# Design review: a nanobody against a Robinsoniella carrier domain

The target was the carrier domain-containing protein from Robinsoniella sp. RHS.

Target sequence: MEGVIGMYERKEIYSIIRNILRTLFGDDYTECDFDSIGENDRIDDLFEVNSIMAIQIIVCFENEMEFELEDEDLTQETVTSLKNLAECYYQRKGNKELT

Starting nanobody, numbered sequentially: QVQLQESGGGLVQAGGSLRLSCVASGRISSDDIWVWFRQAPGKERKFVAAISRTRKRYAESVKGRFTISRDNAKNTVHLQMNSLKPEDTAVYYCHSINLRAFELYWGKGTQVTVSS

In silico complex, binder last:
Amino acid sequence: MEGVIGMYERKEIYSIIRNILRTLFGDDYTECDFDSIGENDRIDDLFEVNSIMAIQIIVCFENEMEFELEDEDLTQETVTSLKNLAECYYQRKGNKELT
Amino acid sequence: QVQLQESGGGLVQAGGSLRLSCVASGRISSDDIWVWFRQAPGKERKFVAAISRTRKRYAESVKGRFTISRDNAKNTVHLQMNSLKPEDTAVYYCHSINLRAFELYWGKGTQVTVSS
């Protein structure tokens, strides 16, 4: 389902997520190479992520990707990895655009 | 530097209404994301509502009672709080996220107290 018209490719999604992480964590994690963060890295292993920061990641991701997560997606588990965030995007926006 | 200032808090009886405002000083983008959080005594800070360029989101506990809105021309975000309950008692914090400048800002908070 990647490459559906109006959908971001995974590389683009990961770049967007890295920019979000840089915004939220860059001041506290000055030695982090945000461009090296990969799809299998755990965000909550790399950074201290509390419930506020999970919400910040989620609302930023929705804004950048122009889609809507459901209330059940507003959890710390959603932000465990770049791969998980991308899968949430494809699940929510892909379903709406295909139907 | 941007500073956020909340206003509109106070004491209100249950069932009443309050309108919170958050005004940003300095230049701020219409693409900024604004979030209201609240913190009850002895509790952690919790999400209330968010507004982005195209979307609004609400915590389940406030859906149907609270409305977030923004006035980009005035660099202001509002939280209309209706049907207030004692459990809404908290310090309410305004928060903004500027992804283009990689900047985060917090207000100092405004107290809301709902008496039964």

All structures and binding outcomes here were computed, and none was measured in an experiment.

## 1. Positions 53 and 57

Mutating R to H at position 53 and R to L at position 57, both in CDR2, gave a poorer predicted binder than the starting design. H53 still touched target E66, but without the salt bridge. L57 lost the arginine's salt bridges to target E62 and D71 and its hydrogen bond to the L69 backbone. Removing positive charge probably suited this acidic patch badly.

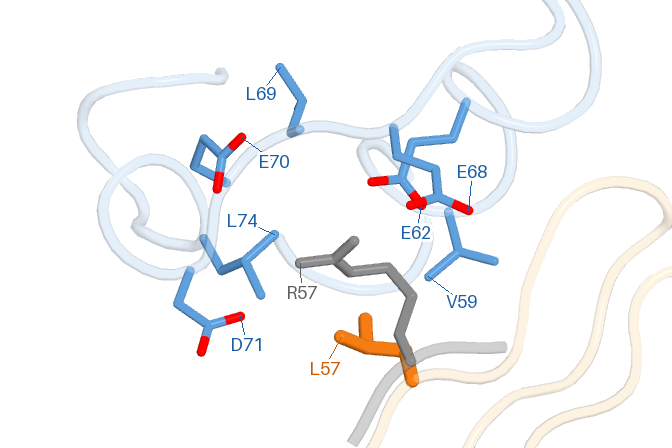
R to L at position 57 near target E62, D71 and L74, with the old side chain gray, the new one orange and target residues blue. Only one of the repeated predictions is pictured each time, with dashes for its possible hydrogen bonds; the text follows the consensus of the predictions, so the two can differ.

## 2. Position 104

Predicted affinity decreased sharply with L to S at position 104, in CDR3. The parent's leucine rested against target L24, a hydrophobic contact that a small polar serine would struggle to replace. The mutant could not be placed reliably on the target, so that explanation remained tentative.

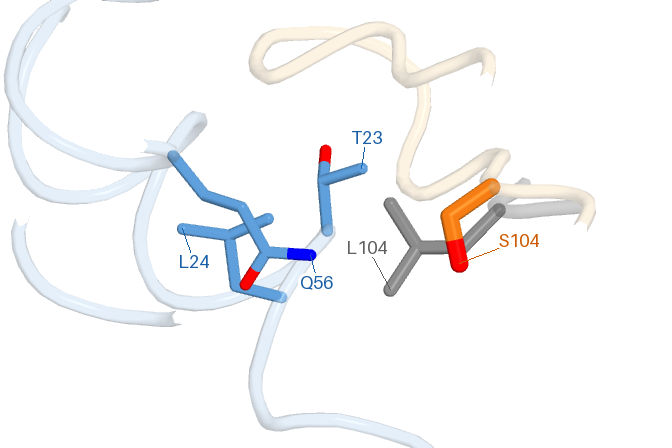
L to S at position 104, overlaid on the parent's pose near target T23, L24 and Q56.

## 3. Position 57

The mutant with R to Q at position 57 was a poorer predicted binder. Glutamine hydrogen-bonded to target E62 but gave up the salt bridges and the contacts with target L69 and L74. Polarity alone apparently could not replace arginine's charge and reach.

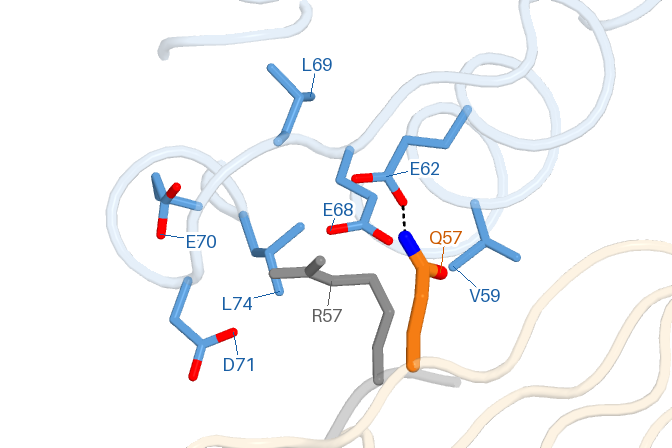
R to Q at position 57, with target E62, L69, D71 and L74.

## 4. Positions 52 and 104

Combining S to D at position 52, in CDR2, with L to N at position 104 decreased predicted affinity. D52 stayed against target N63, while N104 traded contact with target L24 for a hydrogen bond to the T23 backbone. Either the lost packing or the added negative charge near an acidic surface could have been responsible.

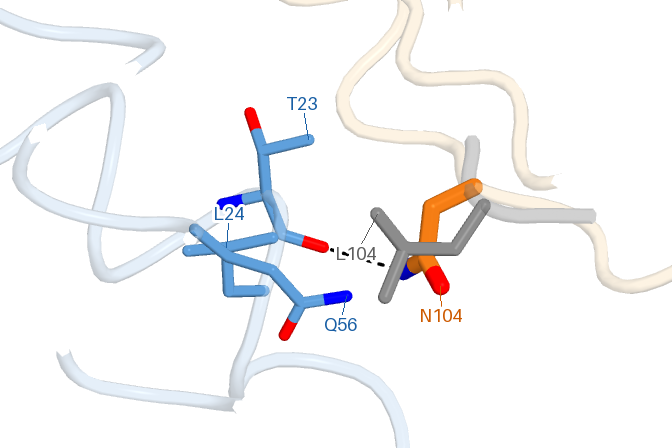
L to N at position 104 beside target T23 and L24.

## 5. Positions 53 and 104

R to K at position 53 with L to P at position 104 made a far poorer predicted binder. No dependable complex emerged to show what became of the parent's contacts with target E66 and L24. Proline may have distorted the end of CDR3, but its effect was not isolated.

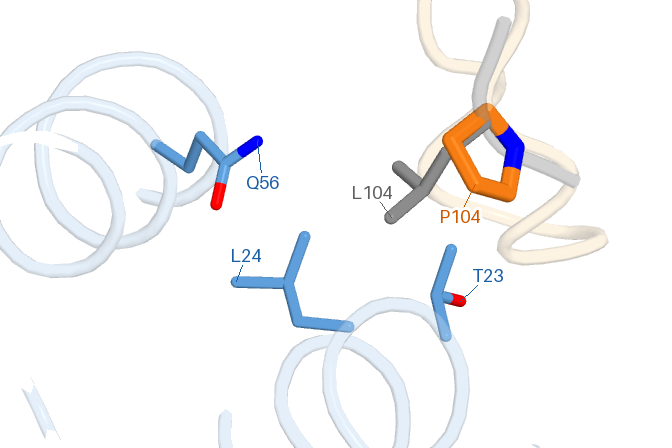
L to P at position 104, overlaid on the parent's pose near target T23 and L24.

## 6. Position 102

With F to W at position 102, in CDR3, predicted affinity decreased greatly. The phenylalanine had lain against target N19, R22 and T23. The larger indole may not have fitted there, although the mutant's placement was too uncertain to tell.

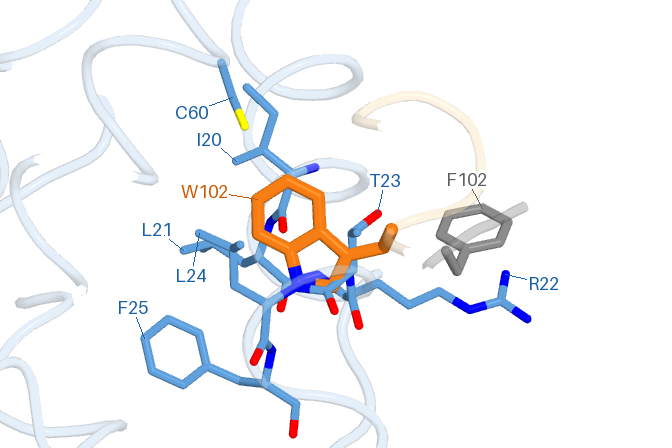
F to W at position 102, overlaid on the parent's pose near target I20, R22 and T23.

## 7. Positions 50 and 99

A poorer predicted binder resulted from A to T at position 50, in CDR2, and L to P at position 99, in CDR3. T50 only grazed target V59, against which alanine had packed. P99 kept target C60 and made a backbone hydrogen bond to T23, but lost leucine's packing with I20, T23 and E64. A new salt bridge from binder R100 to target E64 apparently did not offset the looser fit.

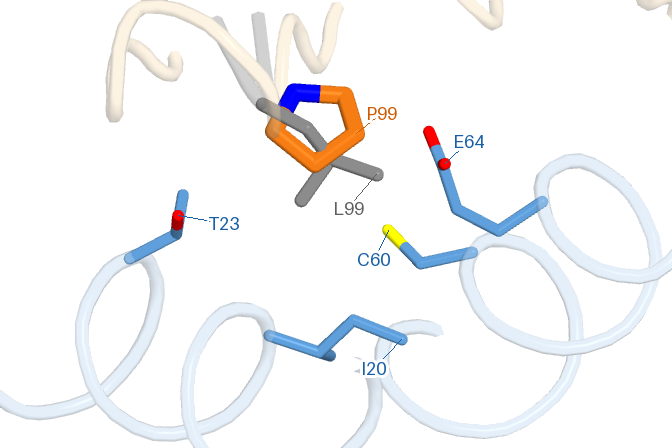
L to P at position 99 among target I20, T23, C60 and E64.

## 8. Positions 53 and 104

R to L at position 53 together with L to F at position 104 caused a large decrease in predicted affinity. The salt bridge from position 53 to target E66 disappeared, as did the packing of binder S52 against target N63. F104 still met target L24, so keeping that contact was not sufficient. Neither mutation could be blamed alone.

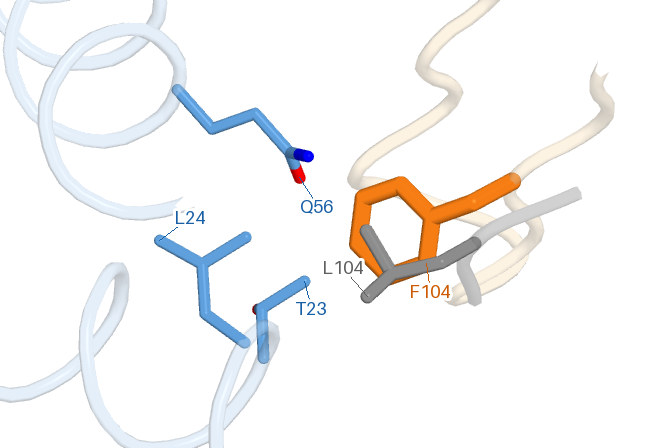
L to F at position 104 beside target T23, L24 and Q56.

## 9. Position 57

On its own, R to L at position 57 gave a poorer predicted binder. Leucine retained contact with target L74 but lost the bonds to E62, D71 and L69. Binder R55 picked up a salt bridge to target E62 while leaving E66 and F67. As with glutamine, the result suggested that position 57 needed its long, charged side chain.

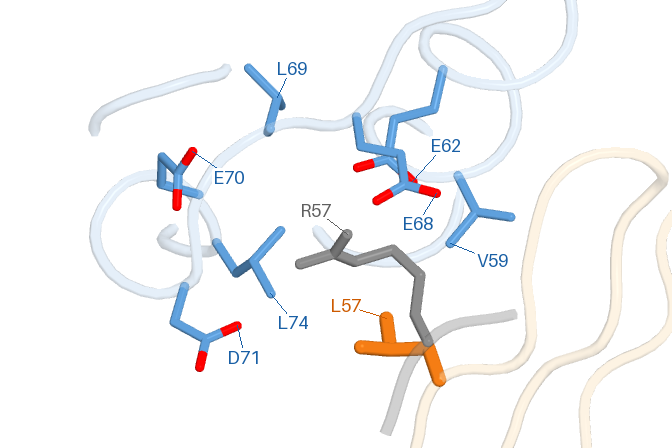
R to L at position 57, with target E62, L69, D71 and L74.

## 10. Positions 102 and 104

Predicted affinity was essentially unchanged by F to Y at position 102 plus L to Q at position 104. Y102 preserved the ring's contacts with target N19, R22 and T23. Q104 lay against target L24 and hydrogen-bonded to its backbone, suggesting that a polar residue with enough reach could serve here. Neither mutation was kept.

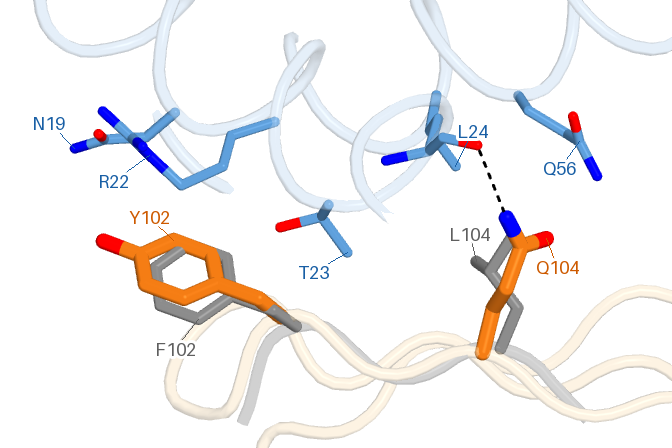
F to Y at position 102 and L to Q at position 104, with target N19, R22, T23 and L24.

## 11. Positions 53 and 102

R to K at position 53 with F to Y at position 102 gave a comparable predicted binder, and the starting design remained the parent. K53 lost the salt bridge to target E66, while Y102 added a hydrogen bond to target N19. These changes may have cancelled, or both may have mattered little.

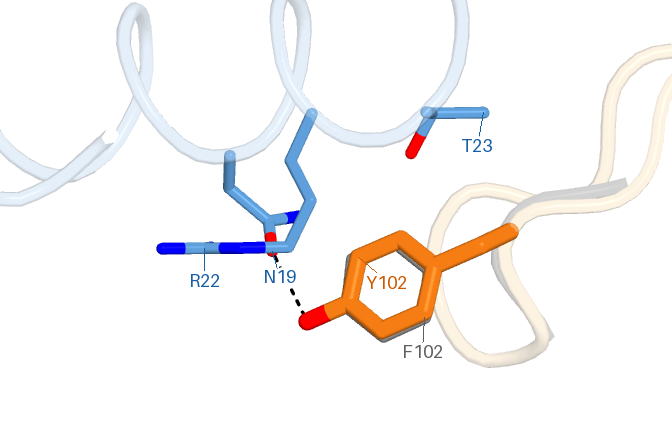
F to Y at position 102 near target N19, R22 and T23.

## 12. Position 55

Predicted affinity increased with R to I at position 55, in CDR2, and this mutant became the parent. Arginine had hydrogen-bonded to the backbone of target E66 and F67, whereas isoleucine lay against E62 and E68. Binder R57 gained contacts with target E68 and the E70 backbone, and binder R53 gained a backbone hydrogen bond to target N63. The compact branched side chain plausibly fitted the glutamates' carbon stems while letting R57 settle better.

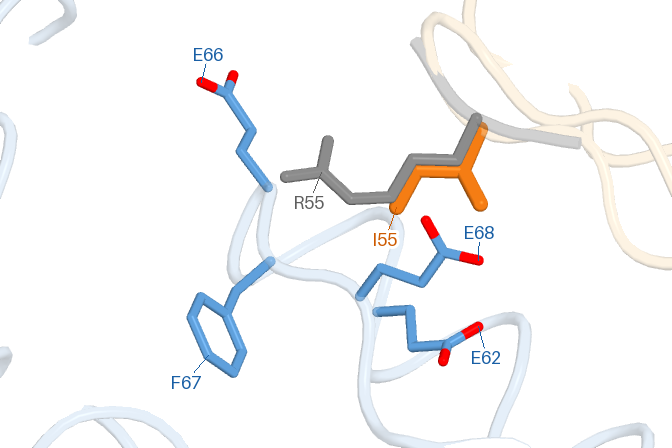
R to I at position 55 among target E62, E66, F67 and E68.

## 13. Positions 102 and 103

F to P at position 102 and E to R at position 103, both in CDR3, made a better predicted binder and were carried forward. P102 kept only target T23 from the ring's former contacts. Binder E103 had merely brushed T23, and R103 found no lasting partner. The contacts did not explain the gain; a stiffer loop or a more favorable charge toward the acidic target might have contributed.

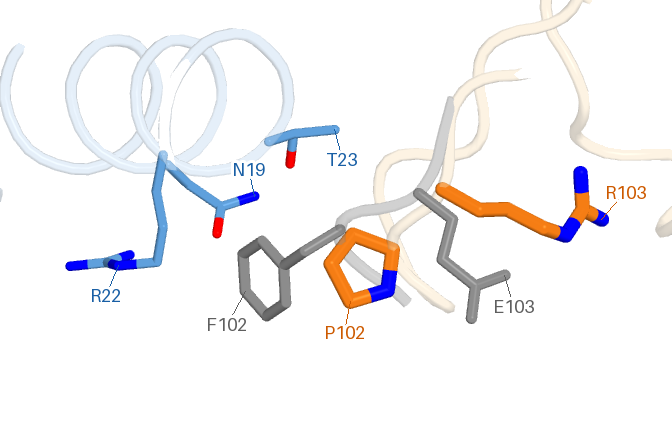
F to P at position 102 and E to R at position 103, with target N19, R22 and T23.

## 14. Positions 56 and 104

Against the new parent, K to I at position 56, in CDR2, with L to S at position 104 gave a far poorer predicted binder. Position 56 only skimmed target E68 before and after. S104 let go of target L24, and binder R53 lost its salt bridge to target E66. Both losses may have contributed.

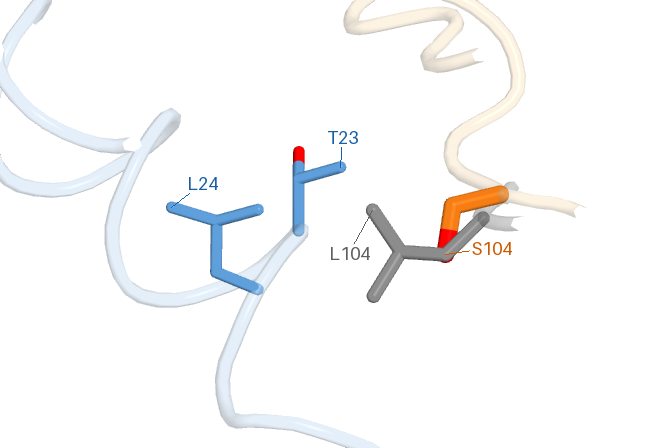
L to S at position 104 near target T23 and L24.

## 15. Position 55

I to S at position 55 decreased predicted affinity. Serine scarcely reached target E68 and lost isoleucine's packing against E62. This suggested that isoleucine had contributed useful nonpolar bulk, beyond simply displacing arginine.

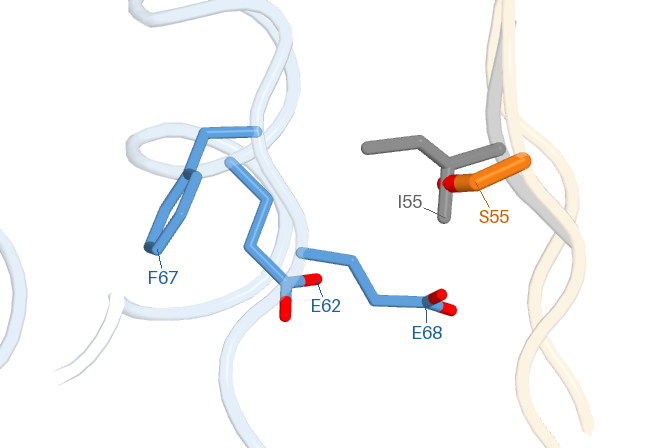
I to S at position 55, with target E62, F67 and E68.

## 16. Position 98

The mutant carrying N to D at position 98, in CDR3, was a poorer predicted binder. Both residues made only marginal contact with target T23, so direct contacts offered no explanation. Added negative charge near an acidic target was one possible cause.

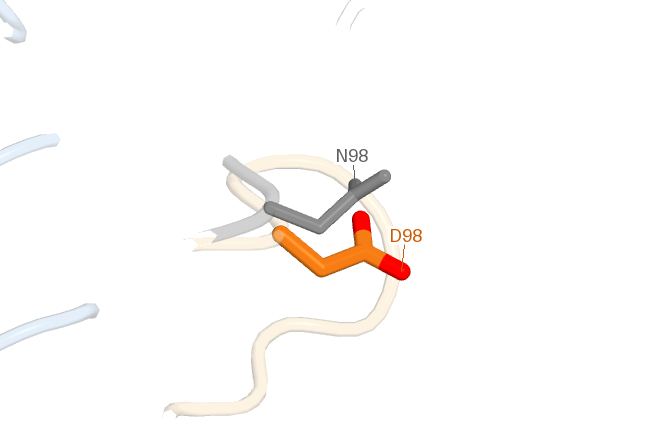
N to D at position 98, with no target residue close enough to be drawn.

## 17. Position 104

Made alone in the current parent, L to S at position 104 decreased predicted affinity steeply. Contact with target L24 vanished, and new contacts elsewhere, with target V59, N63 and N19, did not make up for it. In this background the leucine appeared to be an important anchor.

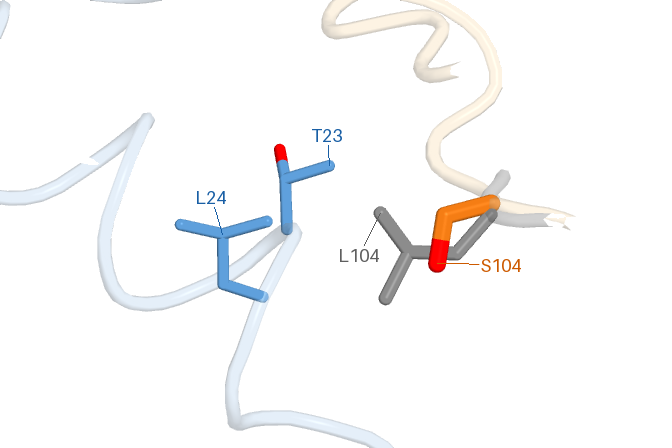
L to S at position 104 beside target T23 and L24.

## 18. Positions 52 and 104

S to G at position 52 with L to S at position 104 left predicted affinity about level, and the parent was retained. G52 and S104 made only glancing contact with target N63 and T23, respectively. Binder F37, A50 and R53 gained contacts, while binder R57 lost some. Glycine may have let CDR2 adjust and offset the missing leucine, but the contacts did not clearly account for this.

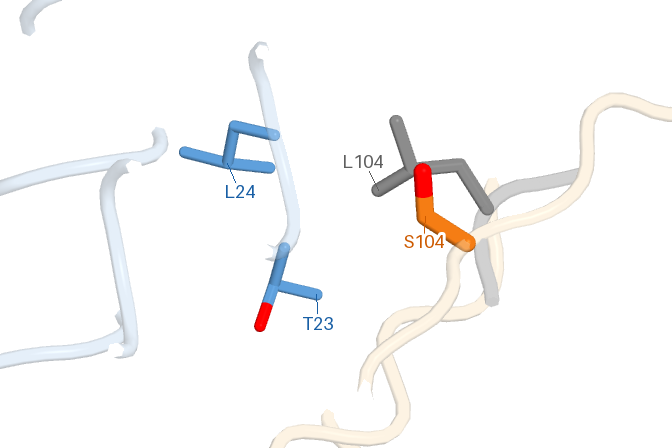
L to S at position 104, with target T23 and L24.

## Final design and what the predictions favored

The best design came from mutant 13 and was a far better predicted binder than the start, with a confidently modelled interface. It carried R to I at position 55, F to P at position 102 and E to R at position 103.

Final sequence: QVQLQESGGGLVQAGGSLRLSCVASGRISSDDIWVWFRQAPGKERKFVAAISRTIKRYAESVKGRFTISRDNAKNTVHLQMNSLKPEDTAVYYCHSINLRAPRLYWGKGTQVTVSS

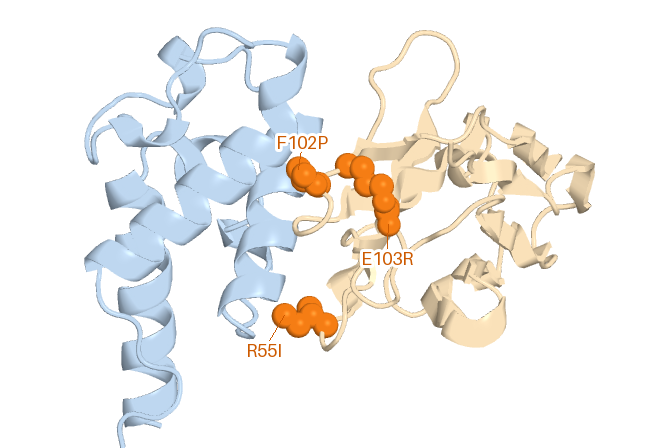
The final complex, with the target pale blue, the binder pale orange and the side chains that differ from the start as orange spheres.

In CDR2, the predictions favored a long, positive side chain at position 57, where arginine bridged to target E62, E68 and D71, and a branched hydrophobic one at position 55. Binder R53 paired with target E66, although that bridge was lost without net cost in one double mutant.

In CDR3, they favored L99 against target I20, T23 and C60, and L104 against target L24. P102 and R103 were supported only as a pair. At position 104, glutamine was tolerated alongside Y102, and serine only alongside G52. Binder I33, F37, R45, F47, H95, I97 and W106 covered the target helix from I52 to N63, but were never varied.

The predictions argued against neutral residues at position 57, serine at 55, aspartate at 98, tryptophan at 102 and serine alone at 104. Proline at 99 or 104 also looked unfavorable, though each was tried only with a second mutation.